# Sequence changes in a minibinder against a HicB-like antitoxin

The target is a HicB-like antitoxin of toxin-antitoxin system domain-containing protein from unclassified Bacteroidales.

Target sequence: MEKVLVEISYTGNNYCAHAPVLQGCVSTGTTLDEMKENIAEAIAFHVEGSLKDNDPVPDVFKGEYELEFKLSVEALLNTYSDILTKTAYTGLPISM

Starting minibinder: QSDSERERIERAFRDMIPYARRYLSRGGRSKEYWRRFKRQLARLAPMVSRPRYEEFRRLLDELA

All structures and outcomes here are computed predictions, not laboratory measurements.

## 1. Arg8Leu

Arg8, on the binder's first helix, lies against the target's His18 and Val26. With leucine there, the modelled interface deteriorates sharply. The mutant cannot be placed reliably on the target, so there are no contacts to explain why, and the starting sequence remains the working design.

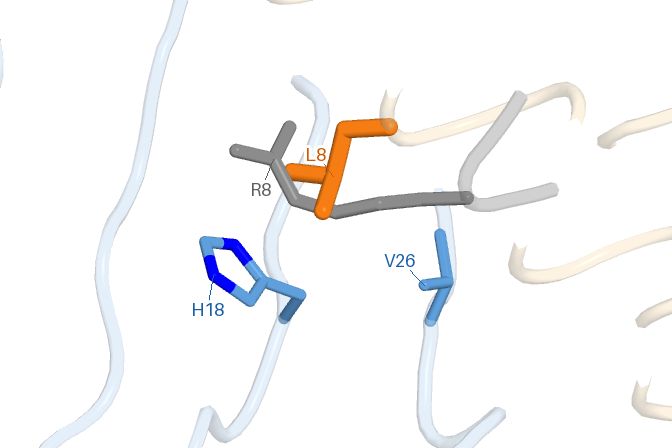
Arg8Leu beside target His18 and Val26, with the old side chain gray, the new one orange and target residues blue. Here and below, any dashes link polar atoms that lie close in one sampled model; the text follows the consensus of the predictions, so the two can differ.

## 2. Gln40Val

On the binder's second helix, Gln40 rests against target Ala42 and Phe45. Changing it to valine makes the modelled interface deteriorate greatly. No dependable binding geometry emerges, which leaves the cause open.

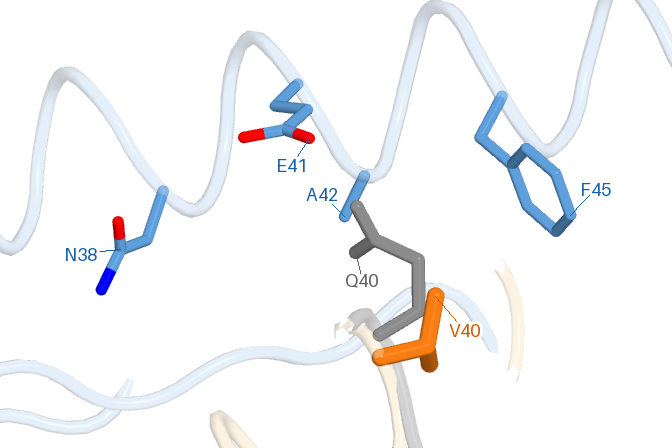
Gln40Val laid onto the earlier pose, with target Asn38, Glu41, Ala42 and Phe45.

## 3. Gln40Met

Methionine, closer to glutamine in length, takes the same spot beside target Ala42 and Phe45. The modelled interface again deteriorates severely, with the binder's placement uncertain. Added hydrophobicity here is apparently not enough to help the starting sequence.

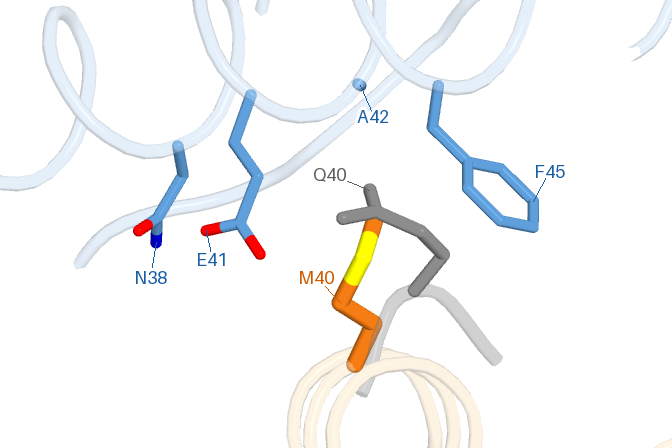
Gln40Met superimposed on the earlier pose, near target Asn38, Glu41, Ala42 and Phe45.

## 4. Met47Phe

Met47, in a binder loop after the second helix, only grazes target Asn14 and Thr28. With phenylalanine the modelled interface improves, and this mutant becomes the working design.

The ring settles against both residues, probably because a broad, rigid side chain covers this patch better than flexible methionine. Elsewhere, hydrogen bonds appear from binder Glu5 to target Thr11 and from binder Tyr23 to target Lys52.

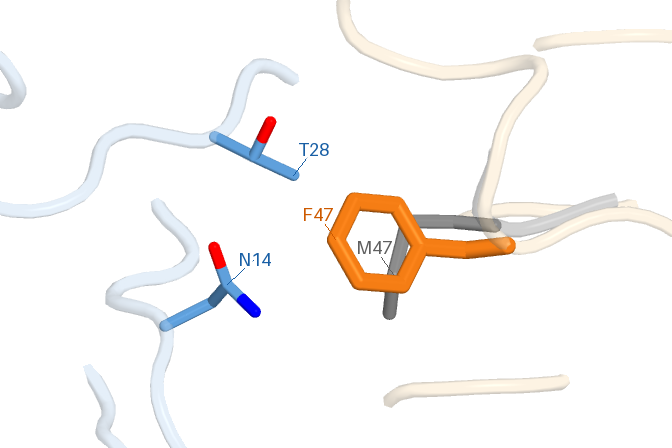
Met47Phe with target Asn14 and Thr28.

## 5. Arg8Leu

Leucine again replaces the arginine beside target His18 and Val26, now in a binder carrying Phe47. The modelled interface is essentially unchanged, and Arg8 stays.

Leu8 still touches target His18 but not Val26, and binder Glu5 loses its hydrogen bond to target Thr11. The contrast with mutant 1 suggests that Phe47 anchors the binder well enough to tolerate this change.

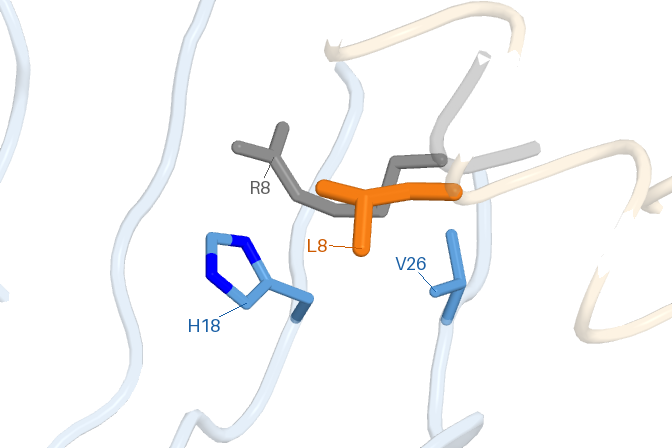
Arg8Leu next to target His18 and Val26.

## 6. Tyr19Arg

Tyr19, on the binder's first helix, makes only glancing contact with target His46 and Ser50. The modelled interface improves greatly with arginine, and the change is carried forward.

Arg19 lies along target His46 and hydrogen-bonds to its backbone and to Ser50. A long side chain tipped with hydrogen-bond donors likely reaches acceptors that tyrosine could not use. The gain comes even though binder Tyr23 lets go of target Lys52 and binder Phe37 eases off target Phe45.

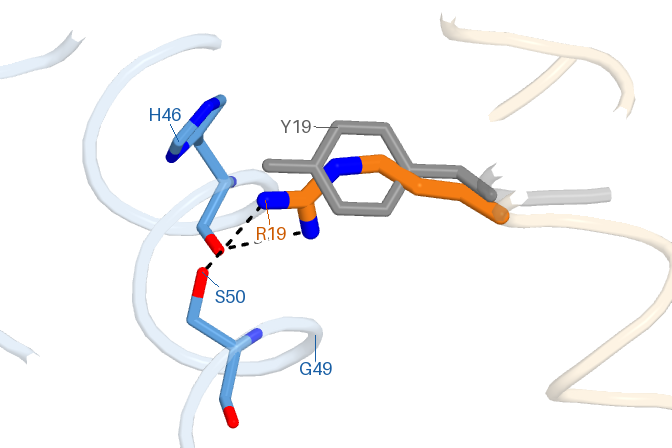
Tyr19Arg among target His46, Gly49 and Ser50.

## 7. Arg19Asn + Gln40Tyr

This mutant changes both Arg19, hydrogen-bonded to target His46 and Ser50, and Gln40, which touches target Ala42 and Phe45. The modelled interface deteriorates steeply.

Asn19 finds no lasting partner. Tyr40 keeps glutamine's contacts and adds hydrogen bonds to target His46 and the backbone of Gly24 and Val26. Losing arginine's reach may outweigh those additions, but the bulky tyrosine could also be at fault.

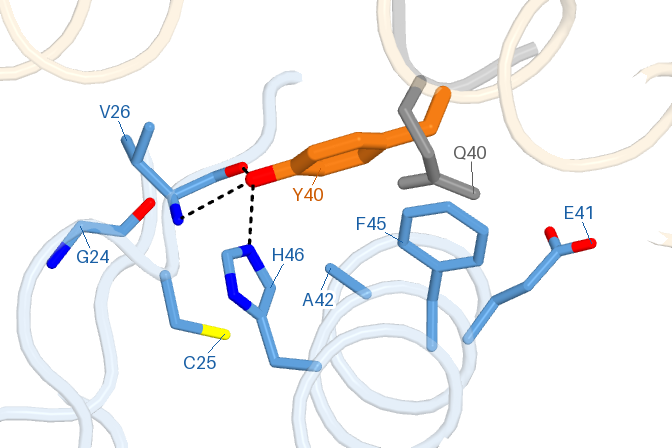
Gln40Tyr with target Gly24, Val26, Ala42, Phe45, His46 and their neighbors.

## 8. Arg11Trp + Arg26Asn

On the binder's first helix, Arg11 touches target Gln23, while Arg26 leans on target Lys52 and forms a salt bridge with Asp53. When both are changed, the modelled interface deteriorates.

Trp11 preserves the Gln23 contact, whereas Asn26 hardly reaches Asp53. The missing salt bridge is the likelier cause, though the two changes are not separated.

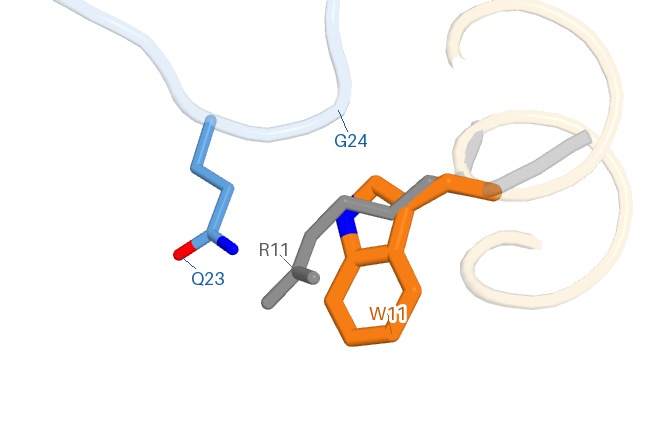
Arg11Trp beside target Gln23 and Gly24.

## 9. Arg26Asp

Here Arg26 alone changes, reversing the charge next to target Lys52 and Asp53. The modelled interface deteriorates. Asp26 holds no consistent contact with the target. As with asparagine, the result suggests that this position needs length and positive charge to engage Asp53.

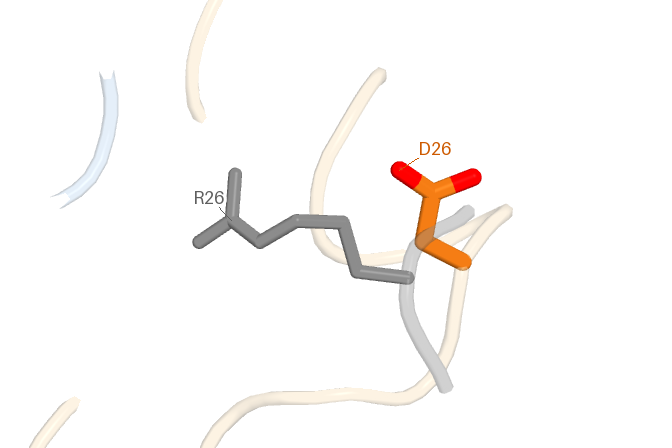
Arg26Asp, with the old binder laid onto the new pose and no target residue close enough to draw.

## 10. Tyr33Pro

Tyr33, on the binder's second helix, sits against target Phe45. Proline causes the modelled interface to deteriorate badly.

Pro33 only brushes that ring. Proline also lacks the backbone NH used in helical hydrogen bonding, so both lost aromatic contact and a disturbed helix may contribute.

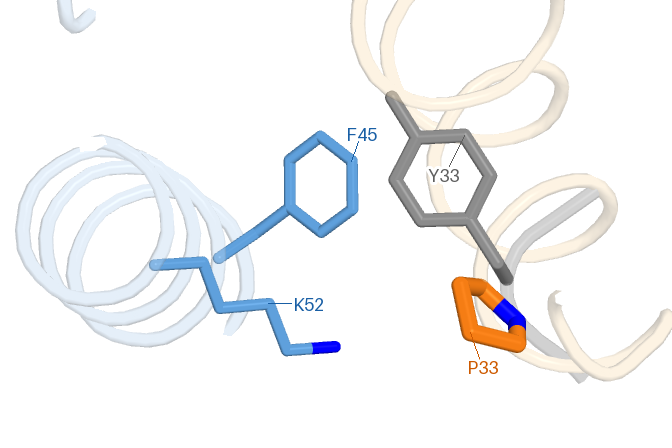
Tyr33Pro with target Phe45 and Lys52.

## 11. Gln1Met + Met16Lys

Gln1, at the binder's N-terminus, skims target Thr11, and Met16 on the first helix has no regular target partner. The modelled interface improves, so both changes enter the working design.

Met1 still only skims Thr11, and Lys16 lightly touches target Gly24 and His46. Binder Arg19 shifts from target His46 toward Gly49 and gains a salt bridge with Asp53. That rearrangement may explain the benefit, but neither change can be credited alone.

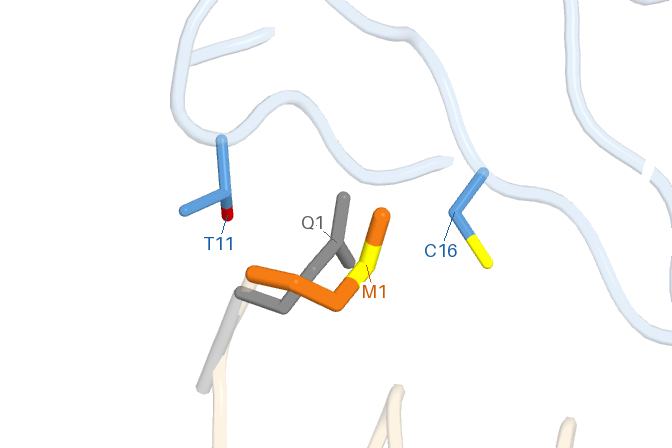
Gln1Met near target Thr11 and Cys16.

## 12. Leu44Ser

Leu44, on the binder's second helix, covers Val26 and Ser27 in a target strand. With serine, the modelled interface deteriorates drastically. Only a faint contact with Val26 remains, suggesting that a small polar residue leaves this hydrophobic spot poorly covered.

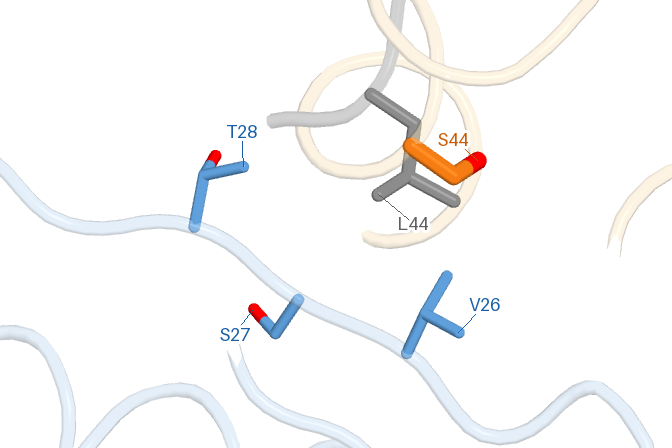
Leu44Ser facing target Val26, Ser27 and Thr28.

## 13. Phe37Gln

In the working design, Phe37 on the second helix is only marginally in contact with target Phe45. The modelled interface deteriorates when glutamine replaces it.

Gln37 actually makes fuller contact with Phe45, so the local contacts do not explain the result. Distant losses, including binder Arg8's hydrogen bond to target His18, hint that phenylalanine helps position the binder's helices.

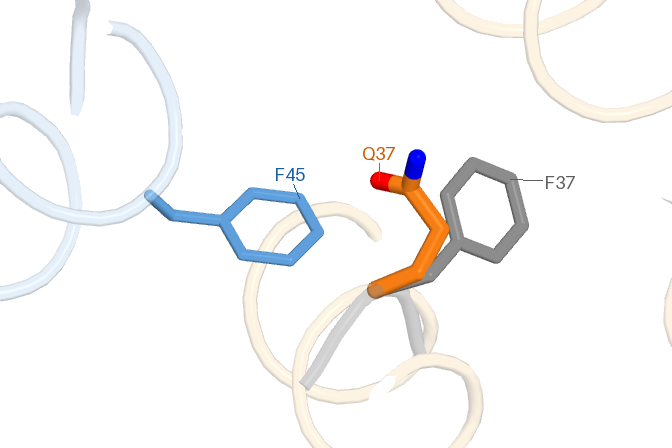
Phe37Gln beside target Phe45.

## 14. Arg22Tyr

Arg22, on the binder's first helix, forms a salt bridge with target Asp53. On changing it to tyrosine, the modelled interface deteriorates.

Tyr22 makes no persistent contact, and binder Arg19 and Arg26 lose their own salt bridges to Asp53, although binder Tyr23 gains a hydrogen bond to it. The arginines seem to act as a cluster around this acidic residue.

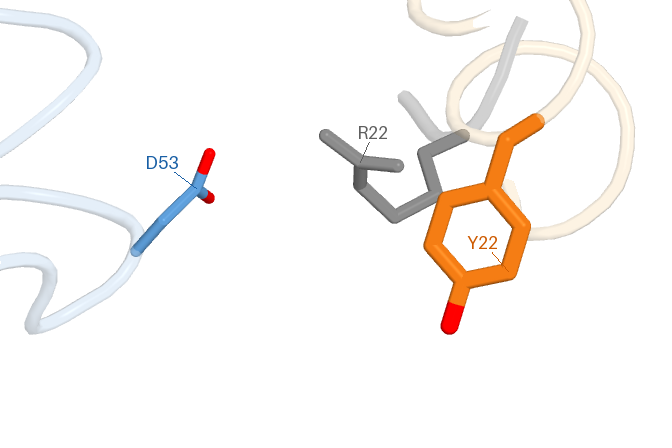
Arg22Tyr with target Asp53.

## 15. Arg8Glu

Binder Arg8 now touches and hydrogen-bonds to target His18. Reversing its charge leaves the modelled interface about where it was, and the change is not kept. Glu8 stays against His18 without the hydrogen bond, so neither that bond nor the positive charge appears essential in this background.

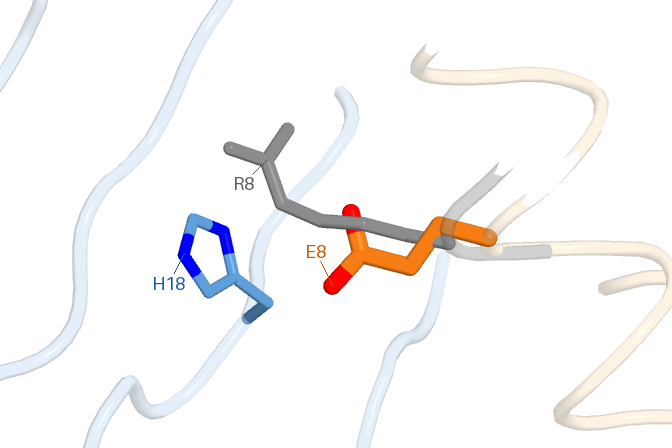
Arg8Glu next to target His18.

## 16. Gln40Val

Gln40 still rests against target Ala42 and Phe45, and valine is now tried in the updated working design. This time the modelled interface improves, and Val40 is retained.

Valine nestles against target Glu41, Ala42 and Phe45. Binder Lys16 also gains contact with Phe45 and a hydrogen bond to the backbone of target Gly24. Given mutant 2, a compact hydrophobic residue seems to suit this site only once other changes have secured the binder.

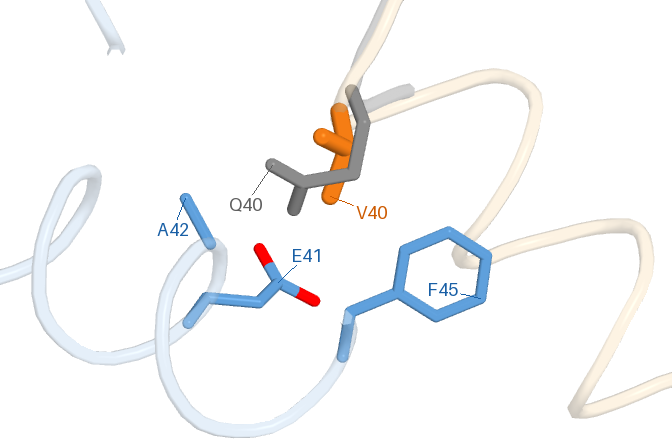
Gln40Val with target Glu41, Ala42 and Phe45.

## 17. Leu44Gln

Glutamine, polar but near leucine in size, replaces the binder residue covering target Val26 and Ser27. The modelled interface deteriorates heavily.

Gln44 touches Val26 and hydrogen-bonds to its backbone, but the Ser27 contact goes, as does binder Lys16's hydrogen bond to target His46. Together with the serine mutant, this suggests that position 44 needs hydrophobic character as well as bulk.

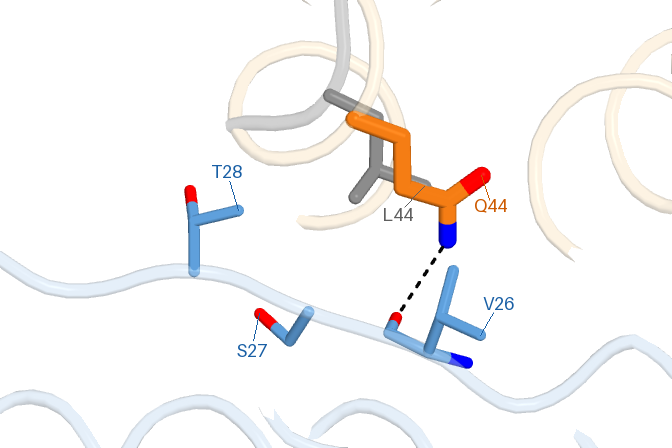
Leu44Gln opposite target Val26, Ser27 and Thr28.

## 18. Arg19Lys + Val40Ser

Binder Arg19 now hydrogen-bonds to the backbone of target Gly49 and forms salt bridges with Asp53 and Asp55. Binder Val40 contacts target Glu41, Ala42 and Phe45. With lysine and serine in their places, the modelled interface deteriorates.

Lys19 hydrogen-bonds to target His46 but forms neither salt bridge, and Ser40 scarcely meets Phe45. Positive charge alone may not replace arginine's branched tip, though the lost valine could equally account for the result.

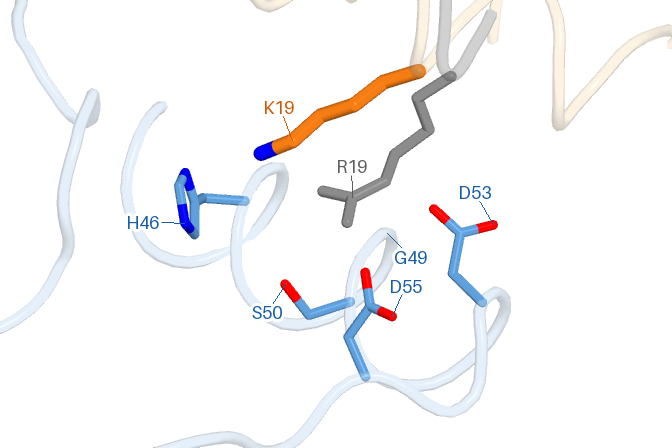
Arg19Lys among target His46, Gly49, Ser50, Asp53 and Asp55.

## 19. Arg19Val + Phe37Leu

Valine replaces the arginine that engages target Gly49, Asp53 and Asp55, while leucine replaces the ring resting on target Phe45. The modelled interface deteriorates sharply.

The binder adopts a different pose, with Val19 just reaching target Leu84 and Thr85, and Leu37 against target Ile83 and Leu84. Losing arginine's polar network plausibly helps dislodge it, but each change's share is unknown.

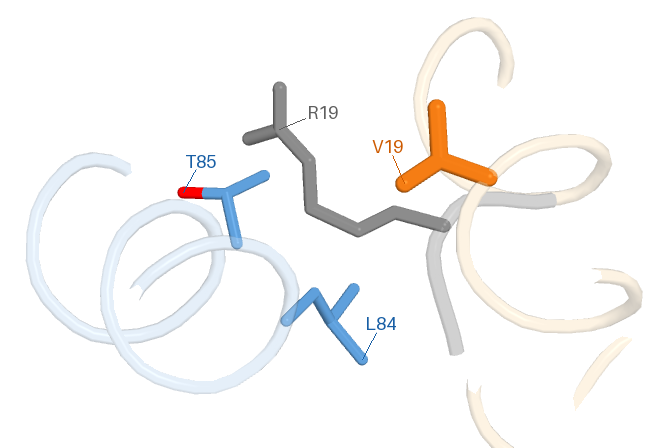
Arg19Val near target Leu84 and Thr85, with the old binder laid onto the new pose.

## The resulting design

The best design is mutant 16, carrying Gln1Met + Met16Lys + Tyr19Arg + Gln40Val + Met47Phe. Its modelled interface is greatly improved over the start and is predicted with confidence.

Final sequence: MSDSERERIERAFRDKIPRARRYLSRGGRSKEYWRRFKRVLARLAPFVSRPRYEEFRRLLDELA

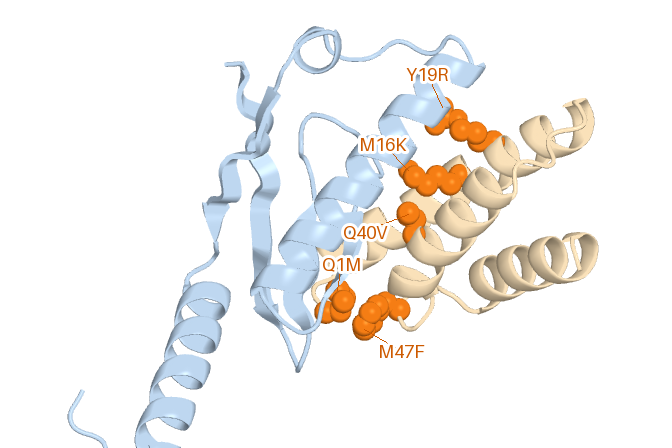
The whole final complex, with the target pale blue, the binder pale orange and side chains that differ from the start as orange spheres.

## What this target wants from a binder

The predictions favor arginines at binder positions 19, 22 and 26, facing the target's acidic patch at Asp53 and Asp55. Around target Phe45, they favor aromatic residues at binder positions 33 and 37, with valine at 40 once the other gains are in place. Binder Lys16 also reaches this region, although its benefit is seen only together with Met1.

Along the target's strands, the preference is for binder Leu44 over Val26 and Ser27, and binder Phe47 over Asn14 and Thr28. Binder position 8 tolerates leucine or glutamate in the improved backgrounds. Binder Arg36, Arg39 and Arg43 pair with the target's Glu41 and Glu48 patch, but no mutant tests them.

The predictions disfavor removing or reversing the charges facing target Asp53, polar residues at binder positions 37 and 44, and proline at 33. A new hydrogen bond does not guarantee a better modelled interface, and a change that fails in one background can help in another.